# Editing a nanobody against a Bacillota nucleotidyltransferase domain protein

The starting design was a 120-residue nanobody, modelled with all three CDR loops against a nucleotidyltransferase domain-containing protein from Bacillota.

Target: MNAQTNEIPQQYREDIDKALRILKAEGCTEVYLFGSLAEGRFNEGSDIDLAVKGCPKGKYYKIFGKLLMELNHSVDLIDLDRKNDFVRYIEQEGALLYVQ

Starting nanobody: QVQLQESGGGLVQAGGSLRLSCAASGSNIRVKIMGWYRQAPGKQRELVAHSGTYGFTEYADSVKGRFTISRDNAKNTVYLQMNSLKPEDTAVYYCNAIIRRAGGRIGEYWGQGTQVTVSS

Co-folded model of the target and the binder:
Amino acid sequence: MNAQTNEIPQQYREDIDKALRILKAEGCTEVYLFGSLAEGRFNEGSDIDLAVKGCPKGKYYKIFGKLLMELNHSVDLIDLDRKNDFVRYIEQEGALLYVQ
Amino acid sequence: QVQLQESGGGLVQAGGSLRLSCAASGSNIRVKIMGWYRQAPGKQRELVAHSGTYGFTEYADSVKGRFTISRDNAKNTVYLQMNSLKPEDTAVYYCNAIIRRAGGRIGEYWGQGTQVTVSS
């Protein structure tokens, strides 16, 4: 994790490290944070909002399900390689924090 | 005590439409993924559609352009609008959800199934 993620509480950092291992093992090449953790608006109960590139096609549901089952915190996952209104919006806003 | 309640199945002529509903109920639940699977006689259960977060949807190739999945998060309800129905869409349709309960573990839940029969 880079220097910008040092502000994230250790419990969340442990889950983010686990998510990175899972995502890399599933073949994703880039991992980002977005949402409250990326913006420094952390509160108790915040989701871990993850965005990815380079993941195998057709695996979104499987990968997301695995993260949901393996992590301690609630997680959301978006695939930046799939174009929808939210992906276009988040890329335009520049609110993505590169993690690995 | 999470329960999934399906409705909307039935008999319809080819070219017709049906709308399936599935409501998730339970105290303090957070629904992460909801979707629909189907199983025709003699075939394996297959994905029809699911809805994740932030507008992410997936559809089986065989239903793209004809079926639309949507969610009402306030009601923890997912819908499947099925248009231009074909006899090969005949199956039992099952609601599926991945749900986190407050203070509890995340779990996967299934409905009892609702029959859709498309006559030629």
């Amino acid at each position: 994790m880079n220097a910008q993620t040092n502000e994230i509480p250790q419990q969340y950092r442990e889950d983010i490290d686990k998510a990175l291992r899972i995502l890399k093992a599933e073949g994703c090449t880039e991992v980002y944070l977005f949402g409250s953790l990326a913006e420094g608006r952390f509160n108790e109960g915040s989701d871990i909002d993850l965005a990815v590139k380079g993941c195998p096609k057709g695996k979104y549901y499987k990968i997301f399900g695995k993260l949901l089952m393996e992590l301690n915190h609630s997680v959301d996952l978006i695939d930046l390689d799939r174009k929808n209104d939210f992906v276009r919006y988040i890329e335009q806003e520049g609110a993505l924090l590169y993690v690995q | 005590q999470v329960q999934l309640q399906e409705s909307g199945g039935g008999l319809v002529q080819a070219g017709g439409s049906l709308r399936l509903s599935c409501a998730a109920s339970g105290s303090n639940i957070r629904v992460k993924i909801m979707g629909w699977y189907r199983q025709a006689p003699g075939k394996q259960r297959e994905l029809v559609a699911h809805s994740g977060t932030y507008g992410f949807t997936e559809y089986a190739d065989s239903v793209k352009g004809r079926f639309t999945i949507s969610r009402d998060n306030a009601k923890n309800t997912v819908y499947l609008q099925m248009n231009s129905l074909k006899p090969e869409d005949t199956a039992v349709y099952y609601c599926n959800a991945i749900i986190r309960r407050a203070g509890g573990r995340i779990g996967e839940y299934w409905g009892q199934g609702t029959q859709v029969t498309v006559s030629s």

Each effect below rests on a computed assessment of a predicted interface; neither structures nor outcomes were measured. Numbering is sequential along each chain, not by an antibody scheme.

In CDR1, Arg30 and Lys32 formed salt bridges with target aspartates, while Ile33 rested on a target helix at Tyr61, Phe64 and Leu68. CDR2 laid Tyr54 and Phe56 around target Ile78, and CDR3 reached target Leu68, Met69 and Ser74. Each step edited the best design so far, called the template.

## Step 1: K32M/I33N

Judged against the template, K32M/I33N conferred greatly diminished predicted binding. Binder Lys32 had paired with target Asp47 and Asp76, and Ile33 had covered hydrophobic helix residues. The variant could not be placed reliably. Losing the charge, making a greasy contact polar, or both could be responsible.

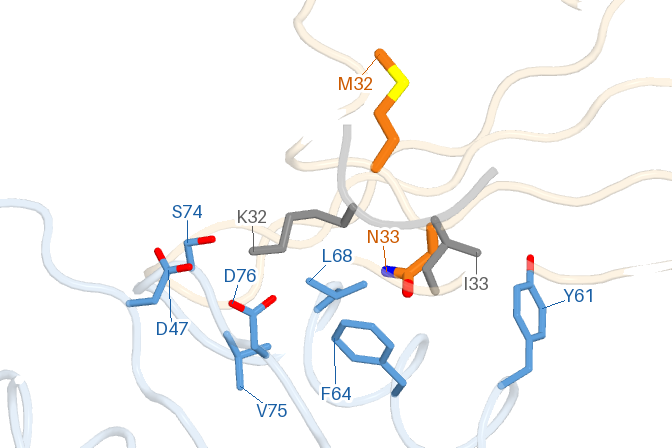
K32M/I33N laid onto the earlier pose near target Asp47, Tyr61 and Asp76, with old side chains gray, new ones orange and target residues blue. Here and below, any dashes link polar atoms that lie close in one sampled model; the text goes by what most predictions agree on, which may be fewer bonds.

## Step 2: I33V/T57Y

Given I33V/T57Y, we'd expect diminished binding. Binder Val33 still touched target Tyr61 and Phe64 but no longer reached Leu68, while Tyr57 kept threonine's backbone hydrogen bond to target Arg82. The shorter valine is a plausible cause, though it wasn't tested alone.

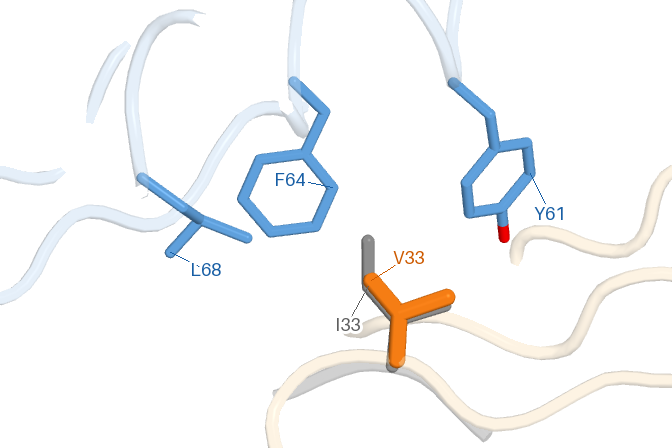
I33V beside target Tyr61, Phe64 and Leu68.

## Step 3: R30Q/E58N

For R30Q/E58N, predicted binding was much weaker than the template's. Binder Arg30 had formed a salt bridge with target Asp47, whereas Glu58 only grazed target Tyr60, Tyr61 and Arg82. Both edits removed a charge, but with no dependable pose, the cause stayed unclear.

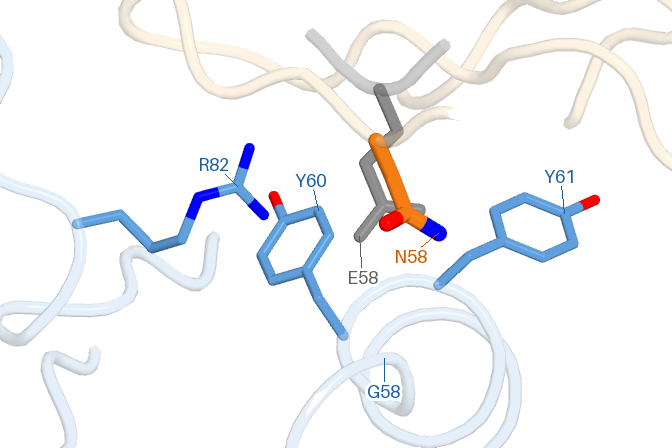
E58N near target Tyr60, Tyr61 and Arg82.

## Step 4: R30K/K32F

The computed outcome of R30K/K32F was strongly negative for binding, and the binder's placement was uncertain. Lysine preserved the charge at position 30, but phenylalanine at 32 could not pair with target Asp47 and Asp76. Together with step 1, this suggested that Lys32 matters, though neither step isolated it.

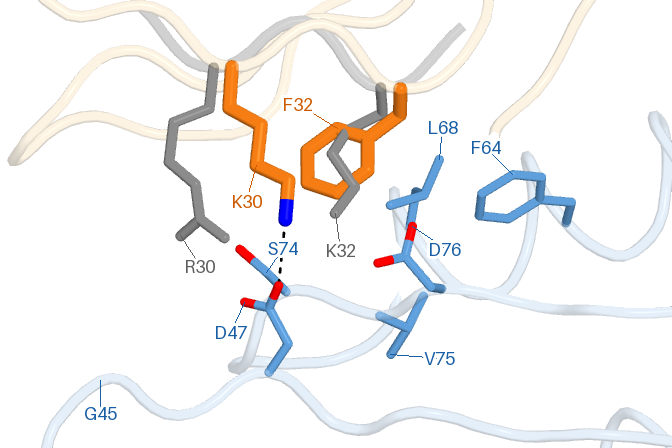
R30K/K32F near target Asp47, Ser74 and Asp76.

## Step 5: Y54N/E108Y

Y54N/E108Y badly hurt predicted binding and left no trustworthy pose. Binder Tyr54 had nestled against target Phe34, Asp76, Ile78 and Phe86, while Glu108 had no consistent contact. A small, polar asparagine probably couldn't cover that largely hydrophobic patch, although the second edit may have contributed.

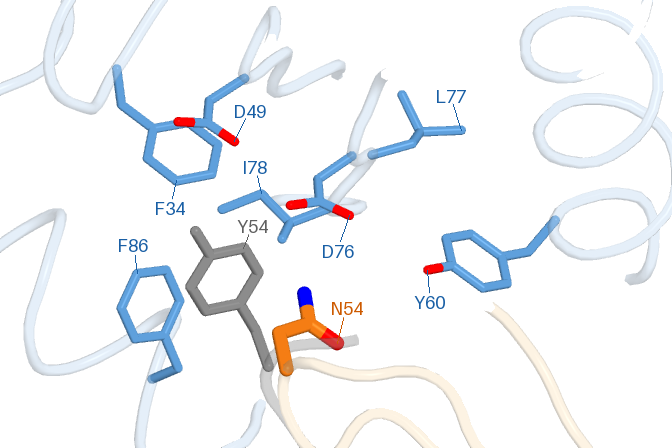
Y54N laid onto the earlier pose near target Phe34, Ile78 and Phe86.

## Step 6: I98F

After I98F, predicted binding improved. In CDR3, Ile98 had only brushed target Gly65 and Leu68; phenylalanine lay against both, plus Tyr61 and Met69. Glycine has no side chain, so it probably leaves room on the helix for a flat ring.

Binder Gly35, Tyr37 and Asn96 also gained contacts with target Tyr61. Binder Arg30 lost its salt bridge, which was evidently dispensable here. This variant became the template.

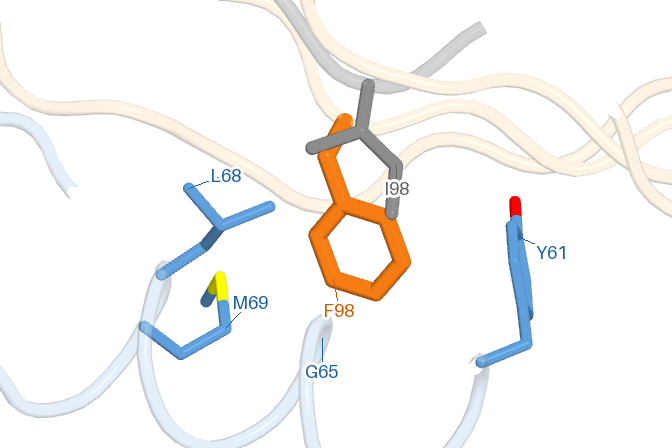
I98F beside target Tyr61, Gly65, Leu68 and Met69.

## Step 7: H50D/T53S/I106A

Against the new template, H50D/T53S/I106A conferred improved predicted binding. Binder Asp50 kept histidine's contact with target Tyr61 but not Tyr60. Where Thr53 had leaned on target Phe64, serine hydrogen-bonded to Asp76 and, through its backbone, Tyr60. Binder Ala106 gave up target Met69 but gained a backbone-to-backbone hydrogen bond with Leu68.

Smaller side chains may have let the loops settle closer, though no single edit could be credited. All three were carried forward.

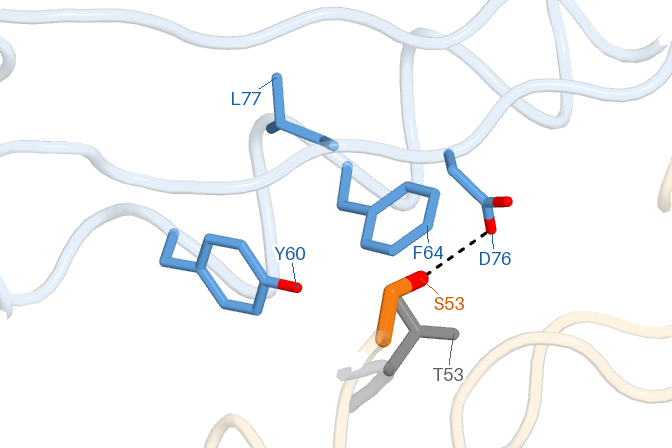
T53S among target Tyr60, Phe64, Asp76 and Leu77.

## Step 8: G52Y

Given G52Y, expected binding was essentially unaltered. Binder Gly52 had hardly met target Tyr60, whereas tyrosine pressed against Tyr60 and Phe64. However, binder Ser53 lost its backbone bond to Tyr60, and Lys32 its salt bridge to target Asp47. Gains and losses may have cancelled, and the template stayed.

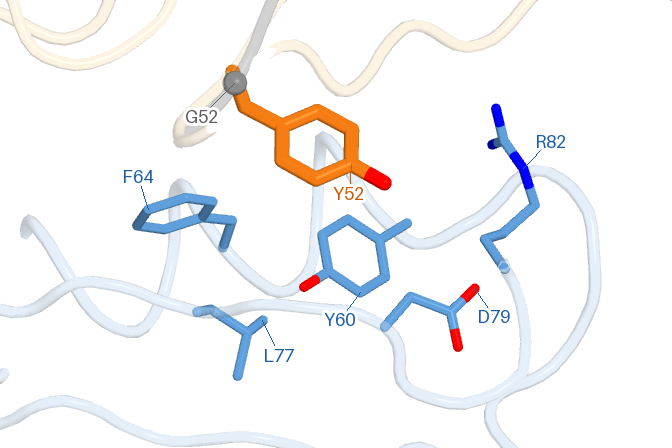
G52Y near target Tyr60 and Phe64.

## Step 9: I33L/G35H/F56P

For I33L/G35H/F56P, we'd expect far weaker binding than the template's. Binder Leu33 kept isoleucine's partners. His35 touched target Tyr61, but glycine's backbone bond to it vanished, as did binder Tyr37's contact. Pro56 gained a backbone bond to Tyr61 and lost phenylalanine's contact with target Asp79. Crowding around Tyr61, or a proline-stiffened CDR2, could explain the drop.

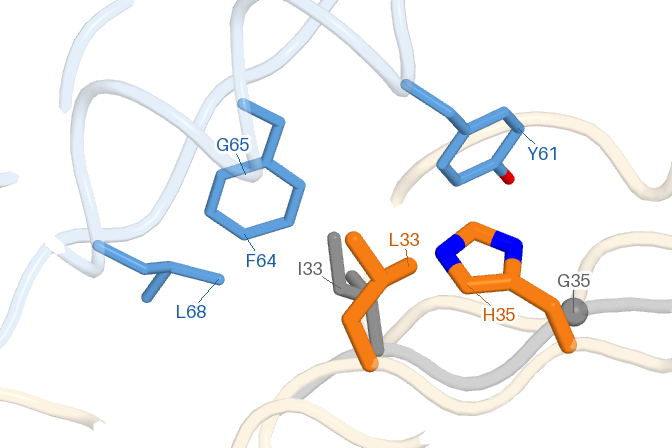
I33L/G35H beside target Tyr61, Phe64 and Leu68.

## Step 10: F56I/R105F/A106G

F56I/R105F/A106G computed as negative for binding. Binder Ile56 traded target Asp79 for Ile78. Phe105 escaped arginine's like-charge encounter with target Lys18, but lost its hydrogen bonds to Asn72 and the Glu70 backbone. Gly106 kept the backbone bond to target Leu68 without alanine's packing. These losses may have outweighed any electrostatic relief.

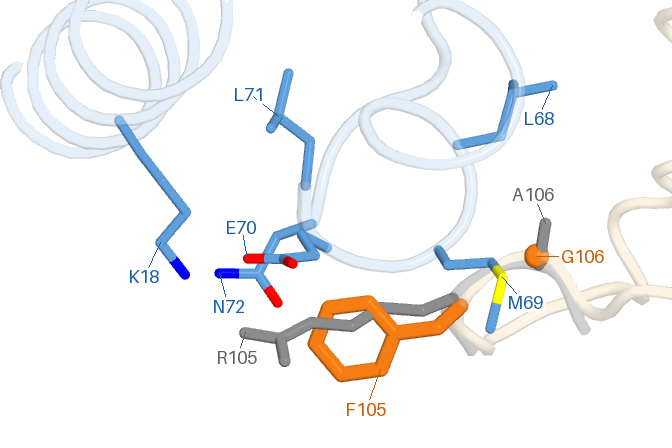
R105F/A106G near target Lys18, Leu68, Glu70 and Asn72.

## Step 11: D50H/F98I/A106Y

D50H/F98I/A106Y hurt predicted binding. Binder His50 touched target Tyr61 as aspartate had, but Ile98 lost Tyr61 and Gly65. Tyr106 added contacts with target Met69 and Ser74 while giving up the backbone bond to Leu68. Binder Gly35 and Leu47 also let go of Tyr61, suggesting that a looser hold on that ring was costly.

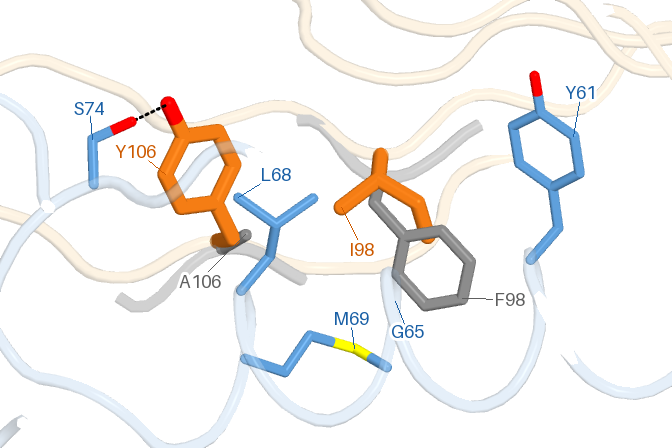
F98I/A106Y near target Tyr61, Leu68, Met69 and Ser74.

## Step 12: Y54W

After Y54W, predicted binding was about unchanged. Tryptophan kept tyrosine's contacts with target Ile78 and Phe86 and its backbone bond to Asn84, but lost Phe34 and Asp76. Either large aromatic seemed to serve on this patch. The template kept Tyr54.

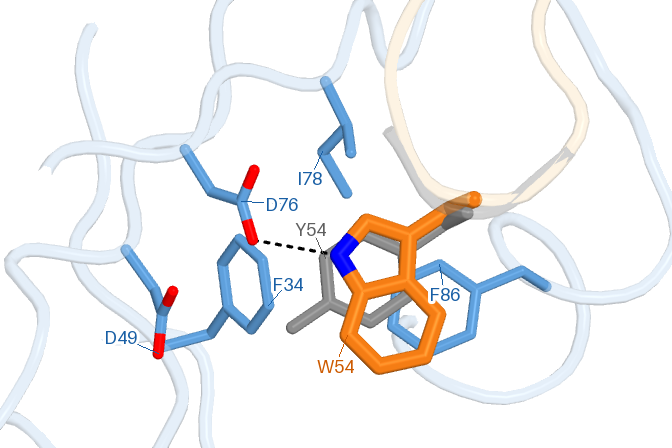
Y54W near target Phe34, Ile78 and Phe86.

## Step 13: S53T/F98I/A106F

Judged against the template, S53T/F98I/A106F conferred no real change in predicted binding. Binder Thr53 swapped serine's hydrogen bonds for packing on target Phe64, and Ile98 lost target Tyr61. Phe106 dropped the backbone bond to target Leu68 but spread across Leu68, Met69 and Ser74, perhaps compensating. Phe98 was therefore not essential in every combination. The template stayed.

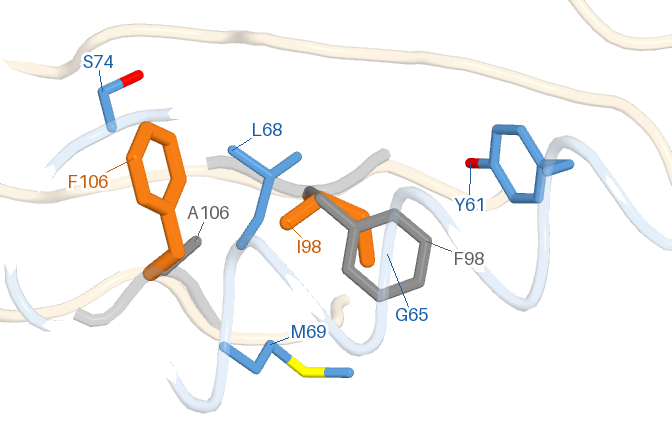
F98I/A106F near target Gly65, Leu68, Met69 and Ser74.

## Step 14: I33L/G104E

Given I33L/G104E, we'd expect improved binding. Binder Leu33 met the same target Tyr61, Phe64 and Leu68 as isoleucine, and position 104 had no stable contact before or after, so the edited residues' contacts don't explain the gain.

Elsewhere, binder Ser53 gained a hydrogen bond to the target Leu77 backbone, and Tyr54 one to target Asp49, hinting at subtle reseating. Both edits entered the template.

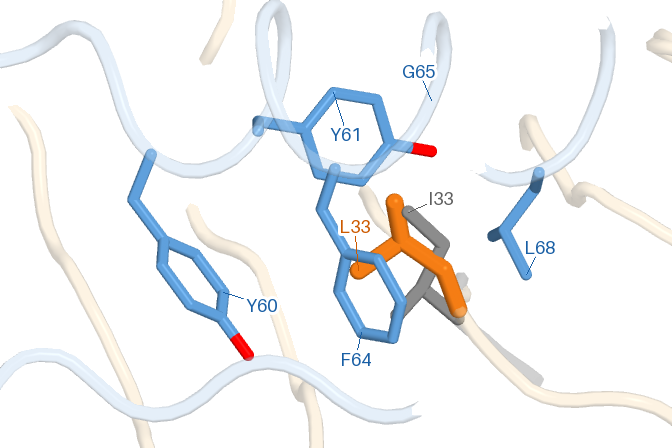
I33L beside target Tyr61, Phe64 and Leu68.

## Step 15: L33F

For L33F, predicted binding was much weaker than the template's. The ring kept target Tyr61 and Phe64 but exchanged Leu68 for Tyr60. Binder Gly35 and Asn96 lost their backbone bonds to Tyr61, and Asp50 its contact. Phenylalanine was probably too bulky here, disturbing the residues around Tyr61.

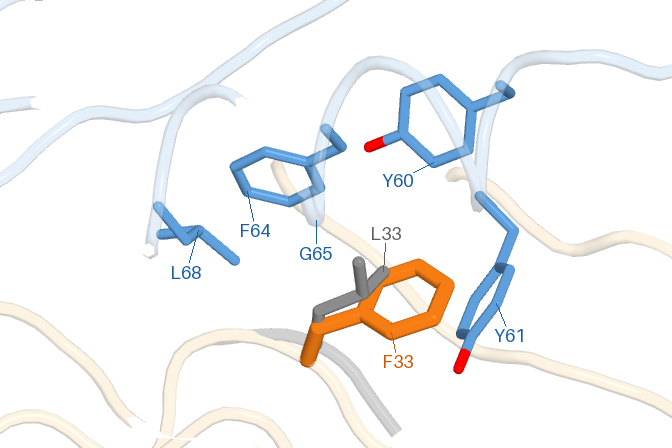
L33F among target Tyr60, Tyr61, Phe64 and Leu68.

## Step 16: G55T/N96L

The computed outcome of G55T/N96L was strongly negative for binding. Binder position 55 only skimmed target Asn84 either way. Leu96 still touched target Tyr61 but lost asparagine's hydrogen bonding, and binder Gly35, Leu47 and Asp50 lost their Tyr61 contacts too. That points toward N96L, although replacing glycine could also have strained CDR2.

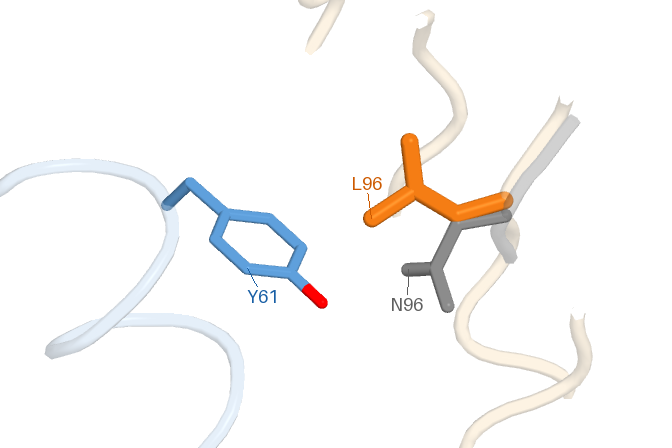
N96L beside target Tyr61.

## What this target wants from a binder

The best design came from step 14 and carried I33L/H50D/T53S/I98F/G104E/I106A. Its predicted binding was far better than the start's, with a confidently modelled interface.

Final nanobody: QVQLQESGGGLVQAGGSLRLSCAASGSNIRVKLMGWYRQAPGKQRELVADSGSYGFTEYADSVKGRFTISRDNAKNTVYLQMNSLKPEDTAVYYCNAFIRRAGERAGEYWGQGTQVTVSS

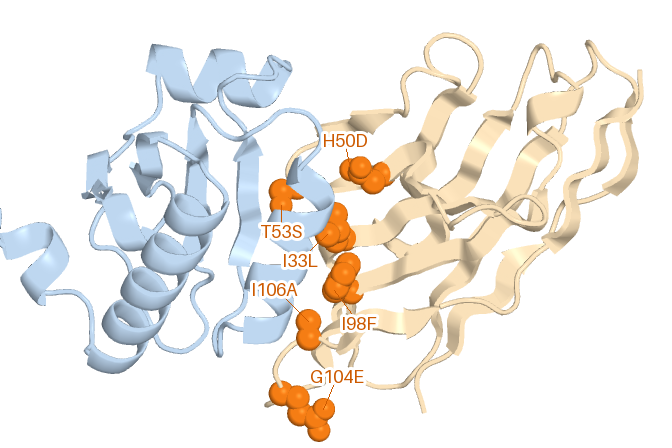
The whole final complex, target pale blue and binder pale orange, with side chains that differ from the start as orange spheres.

The predictions favor a snug enclosure for target Tyr61, built from binder Gly35, Tyr37, Leu47, Asp50 and a hydrogen-bonding Asn96. Along the same helix, they favor a medium aliphatic side chain at binder position 33, long enough to reach target Leu68, and phenylalanine at 98 over target Gly65.

Beyond the helix, they favor a positive Lys32 facing target Asp47 and Asp76, and a large aromatic at 54 against target Ile78 and Phe86. With less certainty, they support Phe56 against target Tyr60 and Arg82, and Arg105 hydrogen-bonding to target Glu70 and Asn72. Small Ser53 and Ala106 worked well, although larger residues were tolerated in one combination.

The clearest thing to avoid is phenylalanine at 33. Variants that shrank 33, removed the charge at 32, put asparagine at 54, or placed histidine at 35 or leucine at 96 also had weaker predicted binding, though always alongside other edits.